User: What is the target, and where does the binder sit?

Expert: It is a RidA family protein from Alphaproteobacteria. The binder, a nanobody, covers a mostly helical patch mixing hydrophobic and charged side chains. Structures and effects on binding all come from computation, with no experiment behind them.

User: These are the starting sequences.

Target: MLKSITASDILAPFSAYSHGVVVPENSRLLFCSGQLGIAPDGMVPEGCAAQARLCFANIEAVLREAGMSLSNIVRINAFVTAREHLAPYMDVRNALFPAPYPASTLMIVSGFSRPEFVVEVEAVAAGPA

Nanobody: DVQLVESGGGSVQAGGSLRLSCAASGRTSDIKVMAWFRQAPGKEREFVVAIYGRGRDSSYADSVKGRFTISVDNAKDTVYLQMNSLKPEDTAVYYCAASDGLFLDPKSFDYWGLGTQVTVSS

Predicted complex (target, then binder):
Amino acid sequence: MLKSITASDILAPFSAYSHGVVVPENSRLLFCSGQLGIAPDGMVPEGCAAQARLCFANIEAVLREAGMSLSNIVRINAFVTAREHLAPYMDVRNALFPAPYPASTLMIVSGFSRPEFVVEVEAVAAGPA
Amino acid sequence: DVQLVESGGGSVQAGGSLRLSCAASGRTSDIKVMAWFRQAPGKEREFVVAIYGRGRDSSYADSVKGRFTISVDNAKDTVYLQMNSLKPEDTAVYYCAASDGLFLDPKSFDYWGLGTQVTVSS
């Protein structure tokens, strides 16, 4: 069972994330490659929220191949291309992850391989051996 | 298994409103997305709207944005589709669907209701 950590002597989490997550001994780890907001048929929807939903859908598909689910996610790293995308991205993440939350990093970057992409998400997951 | 039962369909004049319901039962705890699709005669089933995170997020087809609103009563495991400003083009069988994944193509949905007819007269 993943154990969420909140340190009492630093700023408390102000969104749906944990300060850290401890992975149990003898867990197998899954490192998901970053996923862009592109559907299996190659369609890239307009807008950060729609792309973020696809990022997580792609990640969930990878998790399923390993016999895992979103509940196995230890941490999420997310990258958006502008500050205006922070809230739409977080709304999507927050809808998908109940407490206890994964650890999370969210950064603004200058861009991705194609200009229509506005968000990329990668995840690390853990499950029983 | 999950069972889905739609209700609330019927006939209405253009510009009118209808409210569809989809009651879910069974092993609903694993469901990540519930959606409405519709199918007009001779056409493929098309996406209308999805609701995620037990109502915390939703996504609409462009053709229904501003006219349709999805909501959920989590205590009853029931999803509602409020359809306003209905047009003859909205005439179709409306299907409730559910998935334990996050893709919205019809093949990604494991559970389907039997459908409810909506008819909009001009």
């Amino acid at each position: 069972m993943l154990k969420s950590i909140t340190a009492s002597d630093i700023l408390a989490p102000f969104s749906a994330y944990s300060h850290g997550v401890v992975v149990p001994e003898n867990s197998r780890l899954l490192f998901c490659s970053g996923q862009l907001g592109i559907a299996p048929d190659g369609m890239v929807p307009e807008g950060c929220a729609a792309q973020a939903r696809l990022c997580f859908a792609n990640i969930e598909a990878v998790l399923r191949e390993a016999g895992m689910s979103l509940s196995n996610i230890v941490r999420i790293n997310a990258f958006v291309t502008a500050r205006e995308h922070l809230a739409p991205y977080m709304d999507v993440r927050n809808a998908l992850f109940p407490a206890p939350y994964p650890a999370s990093t969210l950064m603004i970057v200058s861009g991705f391989s194609r200009p229509e992409f506005v968000v990329e998400v990668e995840a690390v997951a853990a499950g029983p051996a | 298994d999950v069972q889905l039962v739609e209700s609330g369909g019927g006939s209405v004049q253009a510009g009118g409103s209808l409210r569809l319901s989809c009651a879910a039962s069974g092993r609903t705890s694993d469901i990540k997305v519930m959606a409405w699709f519709r199918q007009a005669p001779g056409k493929e089933r098309e996406f209308v709207v999805a609701i995620y995170g037990r109502g915390r997020d939703s996504s609409y087809a462009d053709s229904v944005k501003g006219r349709f609103t999805i909501s959920v009563d989590n205590a009853k495991d029931t999803v509602y589709l409020q359809m306003n400003s209905l047009k003859p083009e909205d005439t179709a069988v409306y299907y409730c669907a559910a998935s334990d994944g996050l893709f919205l193509d019809p093949k990604s949905f494991d559970y389907w209701g039997l459908g409810t007819q909506v008819t909009v007269s001009s």

Numbering is sequential along each chain, not an antibody scheme. Mutations are always in the binder, and each variant is built on and compared with the incumbent, the best design so far.

Tyr52 in CDR2 rests against target Arg53, and Phe103 in CDR3 against target Pro40, Leu54, Ala57 and Asn58. Verdict on Tyr52Ser with Phe103Tyr?

Expert: Predicted detrimental. No reliable pose emerges. Losing the ring beside Arg53 may hurt, but the two mutations cannot be separated here.

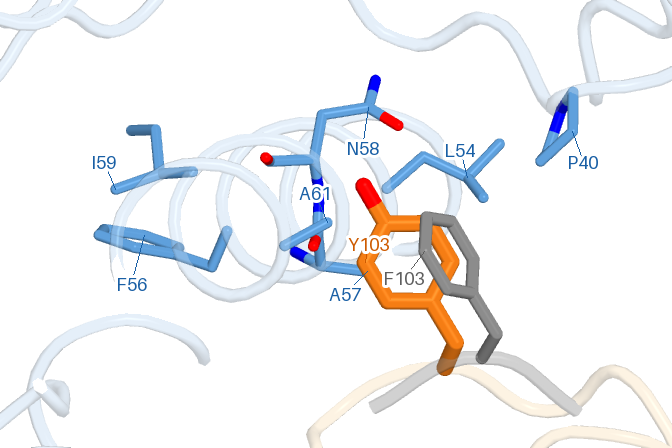
Phe103Tyr overlaid on the earlier pose near target Pro40, Leu54, Ala57 and Asn58, with the old side chain gray, the new orange and target residues blue. Dashes in these pictures mark polar contacts in a single prediction; the text counts only contacts that most of the models share.

User: In CDR2, Arg56 hydrogen-bonds to target Asn94's backbone and contacts target Ala95, while Ser58's backbone bonds to target Arg53. How do Arg56Thr and Ser58Tyr together affect binding?

Expert: Predicted strength decreases, and the placement becomes uncertain. Threonine may be too short, or tyrosine too bulky.

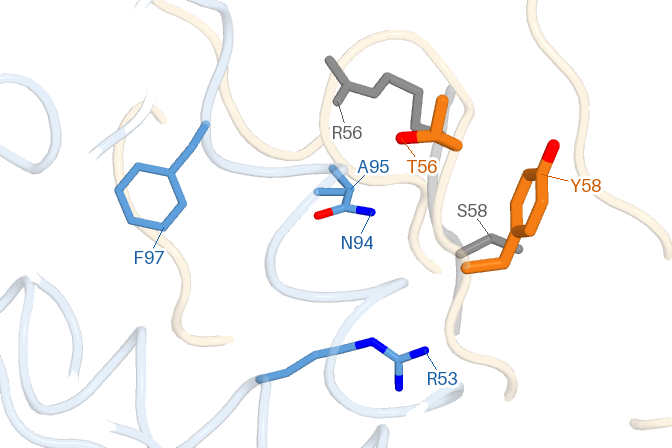
Arg56Thr and Ser58Tyr with target Arg53, Asn94 and Ala95.

User: Weaker or stronger with Phe103Asp, replacing the ring against target Pro40 and Leu54?

Expert: Weaker, as modelled, with no dependable pose. A carboxylate probably suits this largely nonpolar surface poorly.

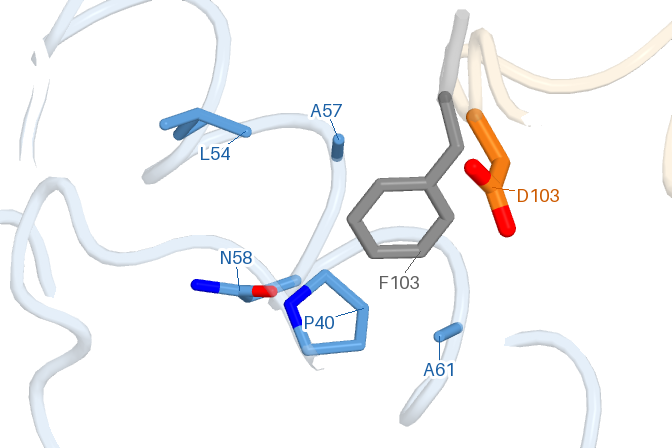
Phe103Asp overlaid on the earlier pose near target Pro40, Leu54 and Asn58.

User: Gly53 in CDR2 grazes target Ala95, and Gly101 in CDR3 grazes target Glu60 and Arg64. True or false: Gly53Ala with Gly101Val weakens binding.

Expert: False; predicted binding barely shifts, so the incumbent stays. The new alanine meets Ala95 and the valine meets Arg64. Binder Lys32 gains packing and a salt bridge with Glu60, and binder Arg56 moves its hydrogen bond from Asn94 to Ala95's backbone. These contacts bring no clear benefit.

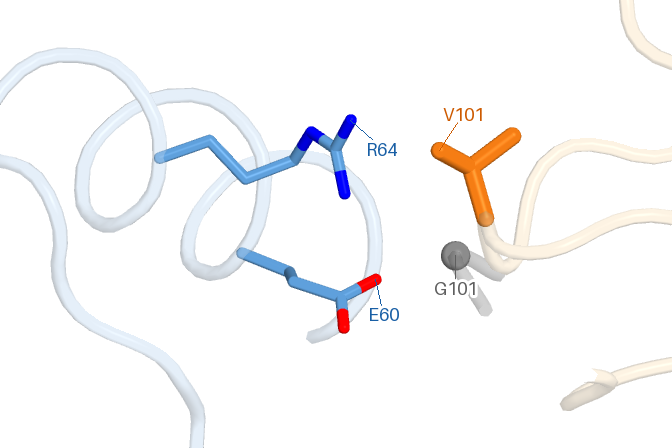
Gly101Val with target Glu60 and Arg64.

User: I need a binder at least as good as the incumbent. Does Phe103Leu, at the target's Pro40 and Leu54 patch, clear that bar?

Expert: No, it is predicted to fall short, with an uncertain pose. Hydrophobicity alone seems insufficient; a ring's broad face may matter.

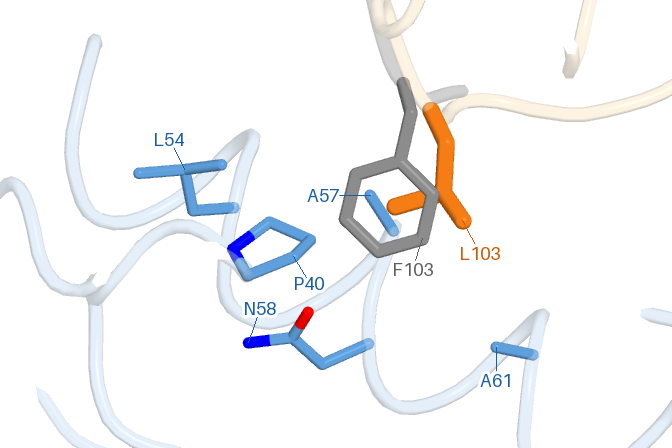
Phe103Leu with target Pro40, Leu54, Ala57 and Asn58.

User: Verdict on Gly101Leu, where glycine skims target Glu60 and Arg64?

Expert: Predicted detrimental, with no convincing placement. Valine is tolerated alongside Gly53Ala, so leucine's longer reach may crowd this spot.

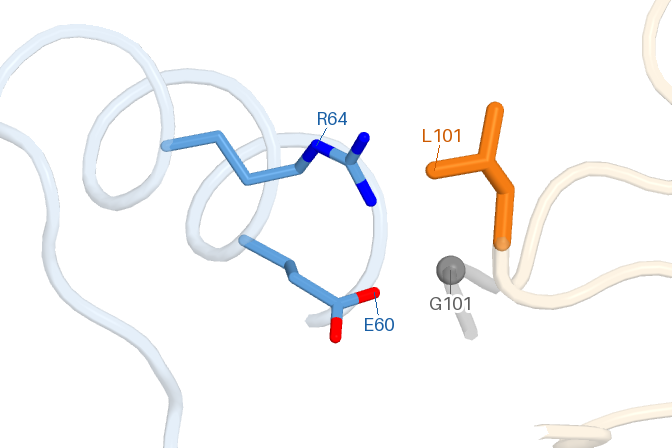
Gly101Leu with target Glu60 and Arg64.

User: Tyr52 lies against target Arg53, and Arg56 reaches target Asn94 and Ala95. What is the impact of Tyr52Phe with Arg56Lys?

Expert: Computed strength is essentially unaffected, and the incumbent stands. Phenylalanine still covers Arg53, and lysine keeps the Ala95 contact without the Asn94 bond. Neither the hydroxyl nor that bond looks essential.

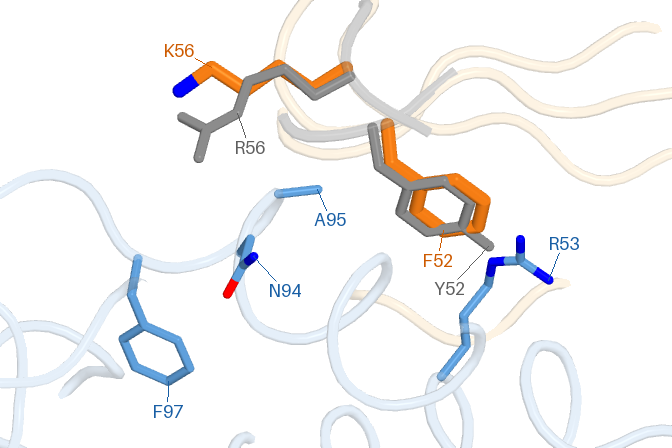
Tyr52Phe and Arg56Lys with target Arg53, Asn94 and Ala95.

User: Binder Gly53 only brushes target Ala95. Weaker or stronger with Gly53Leu?

Expert: Predicted weaker, lacking a trustworthy pose. There may be room for alanine but not much more.

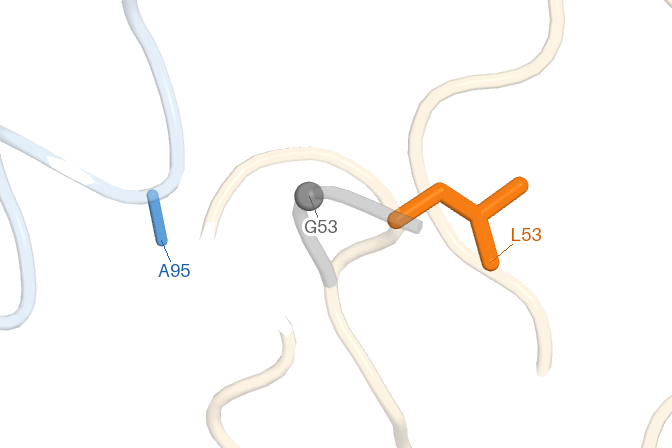
Gly53Leu overlaid on the earlier pose beside target Ala95.

User: Ser58 bonds to target Arg53 through its backbone. True or false: Ser58Arg weakens binding.

Expert: False; modelled binding hardly moves, and the mutation is not kept. The bond survives, presumably because it needs no particular side chain.

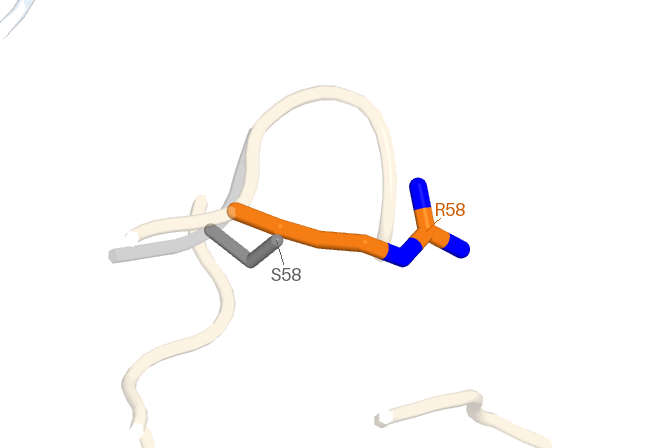
Ser58Arg, with no target residue near enough to be drawn.

User: Arg56 contacts target Asn94 and Ala95. Asp100 in CDR3 holds target Arg64 by a salt bridge and a backbone hydrogen bond. Does Arg56Asn with Asp100Gln at least match the incumbent?

Expert: No, it falls short in the prediction, and its pose is unresolved. Glutamine cannot form the salt bridge and asparagine has less reach, so either could be responsible.

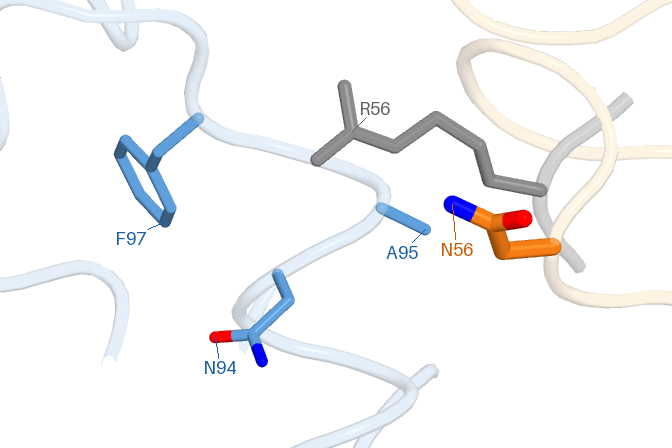
Arg56Asn with target Asn94 and Ala95.

User: Leu102 in CDR3 nestles against target Phe56, Ala57 and Leu96. Verdict on Leu102Phe, plus Arg56Tyr beside target Ala95?

Expert: Predicted detrimental, with no secure placement. Either ring might fit badly where a more flexible chain sits.

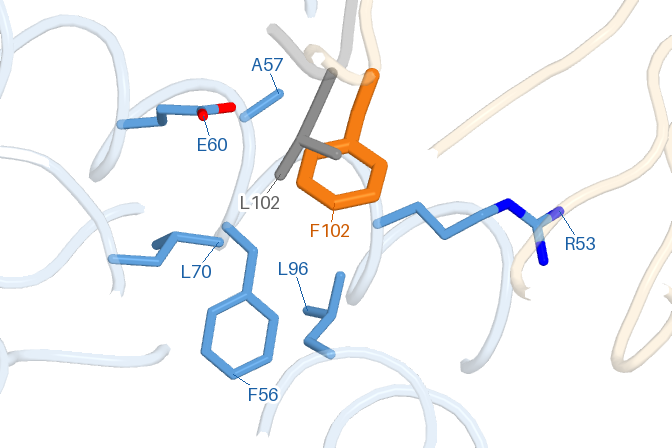
Leu102Phe with target Phe56, Ala57 and Leu96.

User: What happens with Tyr52Val and Leu102Val, which shrink the residues against target Arg53 and the target's Phe56 patch?

Expert: Expected strength decreases, and the pose is doubtful. Short, branched valine may leave a gap at either site.

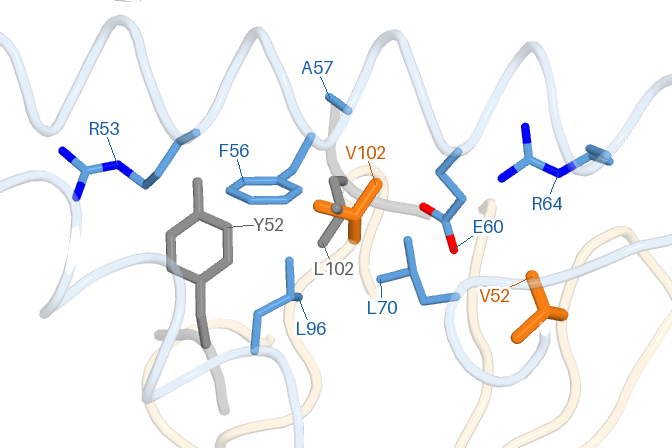
Tyr52Val and Leu102Val with target Arg53, Phe56, Ala57 and Leu96.

User: Phe103 covers target Pro40, Leu54, Ala57 and Asn58, while Ser108, also in CDR3, has no consistent target contact. Weaker or stronger with Phe103Tyr and Ser108Asp?

Expert: Stronger, as predicted, making this the incumbent. Tyr103 still meets Pro40, Leu54 and Ala57, and now hydrogen-bonds to Asn58's side chain and backbone. Asp108 makes no lasting contact. The new bonds plausibly explain the gain, though neither mutation is isolated. This also points to Tyr52Ser as the earlier pairing's problem.

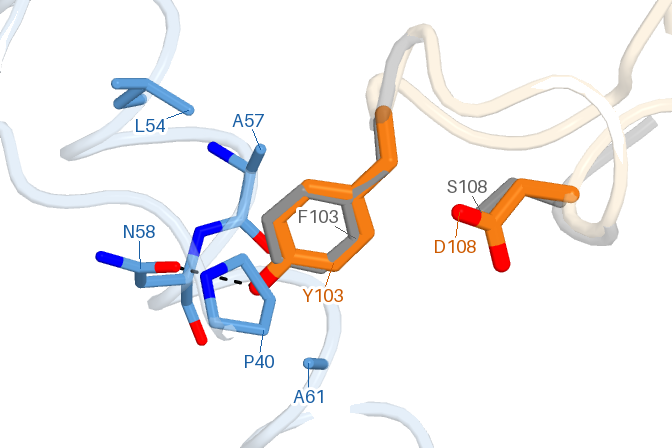
Phe103Tyr and Ser108Asp with target Pro40, Leu54, Ala57 and Asn58.

User: True or false: Arg56Phe, replacing the arginine at target Asn94 and Ala95, weakens binding.

Expert: True, predicted binding is far weaker, with no credible pose. Since lysine is tolerated, this position probably favors a long, flexible, positive side chain.

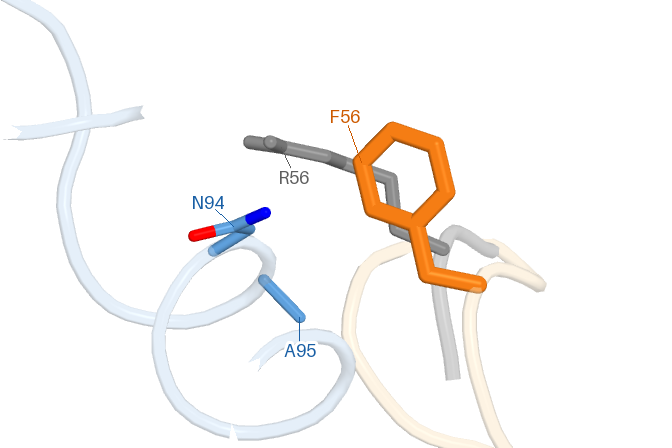
Arg56Phe with target Asn94 and Ala95.

User: Ser59 in CDR2 lightly touches target Arg53, and Asp100 pairs with target Arg64. Does Ser59Tyr with Asp100Lys hold the incumbent's level?

Expert: No, it is predicted to fall far short and has no reliable placement. Lysine facing Arg64 likely turns attraction into repulsion, though the tyrosine may contribute.

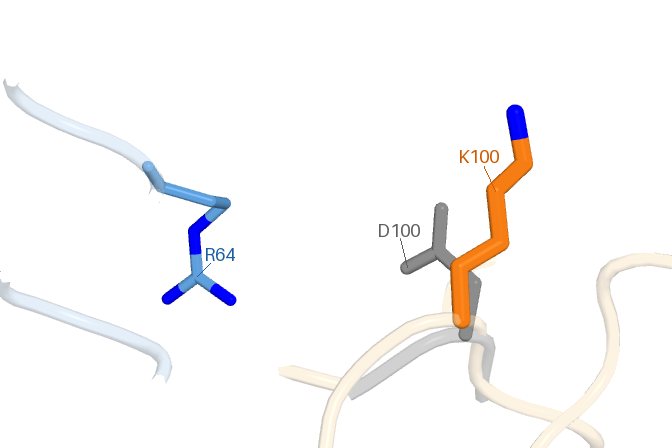
Asp100Lys with target Arg64.

User: Arg56 still contacts target Asn94 and Ala95, and Ser58's backbone holds target Arg53. Verdict on Arg56Lys with Ser58Ala?

Expert: Predicted beneficial, and both pass into the new incumbent. Lys56 retains Ala95 but drops the Asn94 bond, Ala58 preserves the backbone bond, and binder Ser59 gains a hydrogen bond to Arg53. The loop may settle better, but neither mutation can claim the credit alone.

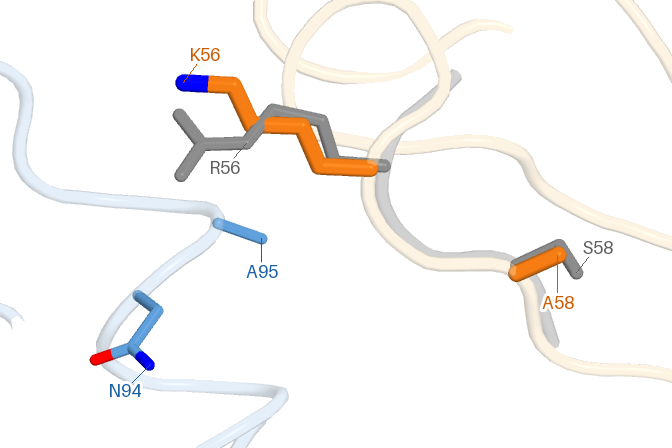
Arg56Lys and Ser58Ala with target Asn94 and Ala95.

User: In this incumbent, Lys32 in CDR1 forms a salt bridge with target Glu60 and lies near the positive target Arg64. What is the impact of Lys32Leu?

Expert: Predicted strength increases greatly, and this becomes the incumbent. Leu32 packs against target Leu70, while the salt bridge and binder Ser59's hydrogen bond disappear. Hydrophobic packing and relief from repulsion by Arg64 probably outweigh those losses.

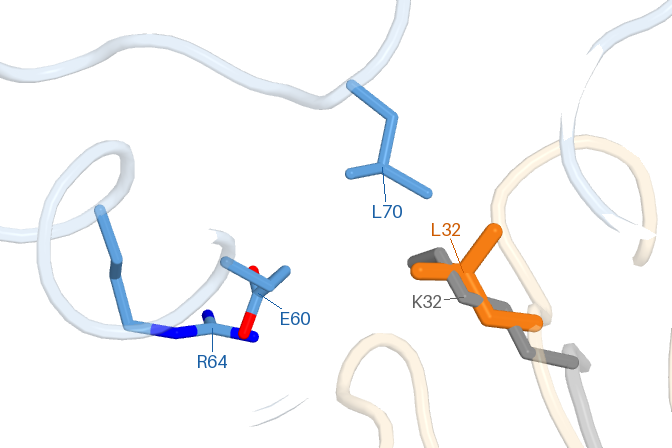
Lys32Leu with target Glu60, Arg64 and Leu70.

User: Which design is best overall?

Expert: The one carrying Lys32Leu, Arg56Lys, Ser58Ala, Phe103Tyr and Ser108Asp. It is predicted to bind far better than the start, with a confidently modelled interface.

Sequence: DVQLVESGGGSVQAGGSLRLSCAASGRTSDILVMAWFRQAPGKEREFVVAIYGRGKDASYADSVKGRFTISVDNAKDTVYLQMNSLKPEDTAVYYCAASDGLYLDPKDFDYWGLGTQVTVSS

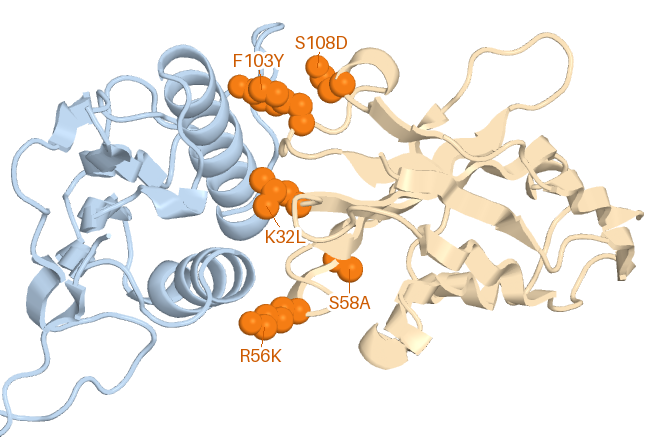
The final complex, with the target pale blue, the binder pale orange and side chains that differ from the start as orange spheres.

User: What does this target want from a binder?

Expert: The predictions favor hydrophobic contacts flanked by acidic partners for the target's arginines. Binder Leu32 meets target Leu70, and binder Leu102 meets target Phe56, Ala57 and Leu96. Position 103 wants a ring over target Pro40 and Leu54, preferably tyrosine bonding to target Asn58. Binder Asp100 pairs with target Arg64, and binder Asp57 with target Arg53, which also contacts an aromatic at binder position 52, the backbone at 58 and serine at 59. Binder position 56 suits lysine or arginine against target Ala95.

They disfavor positive charge near target Arg64 and, on the binder, leucine at 53 or 101, a ring at 56, and aspartate or leucine at 103. Shrinking 52 or resizing 102 also looks unfavorable, though that evidence comes only from paired mutations.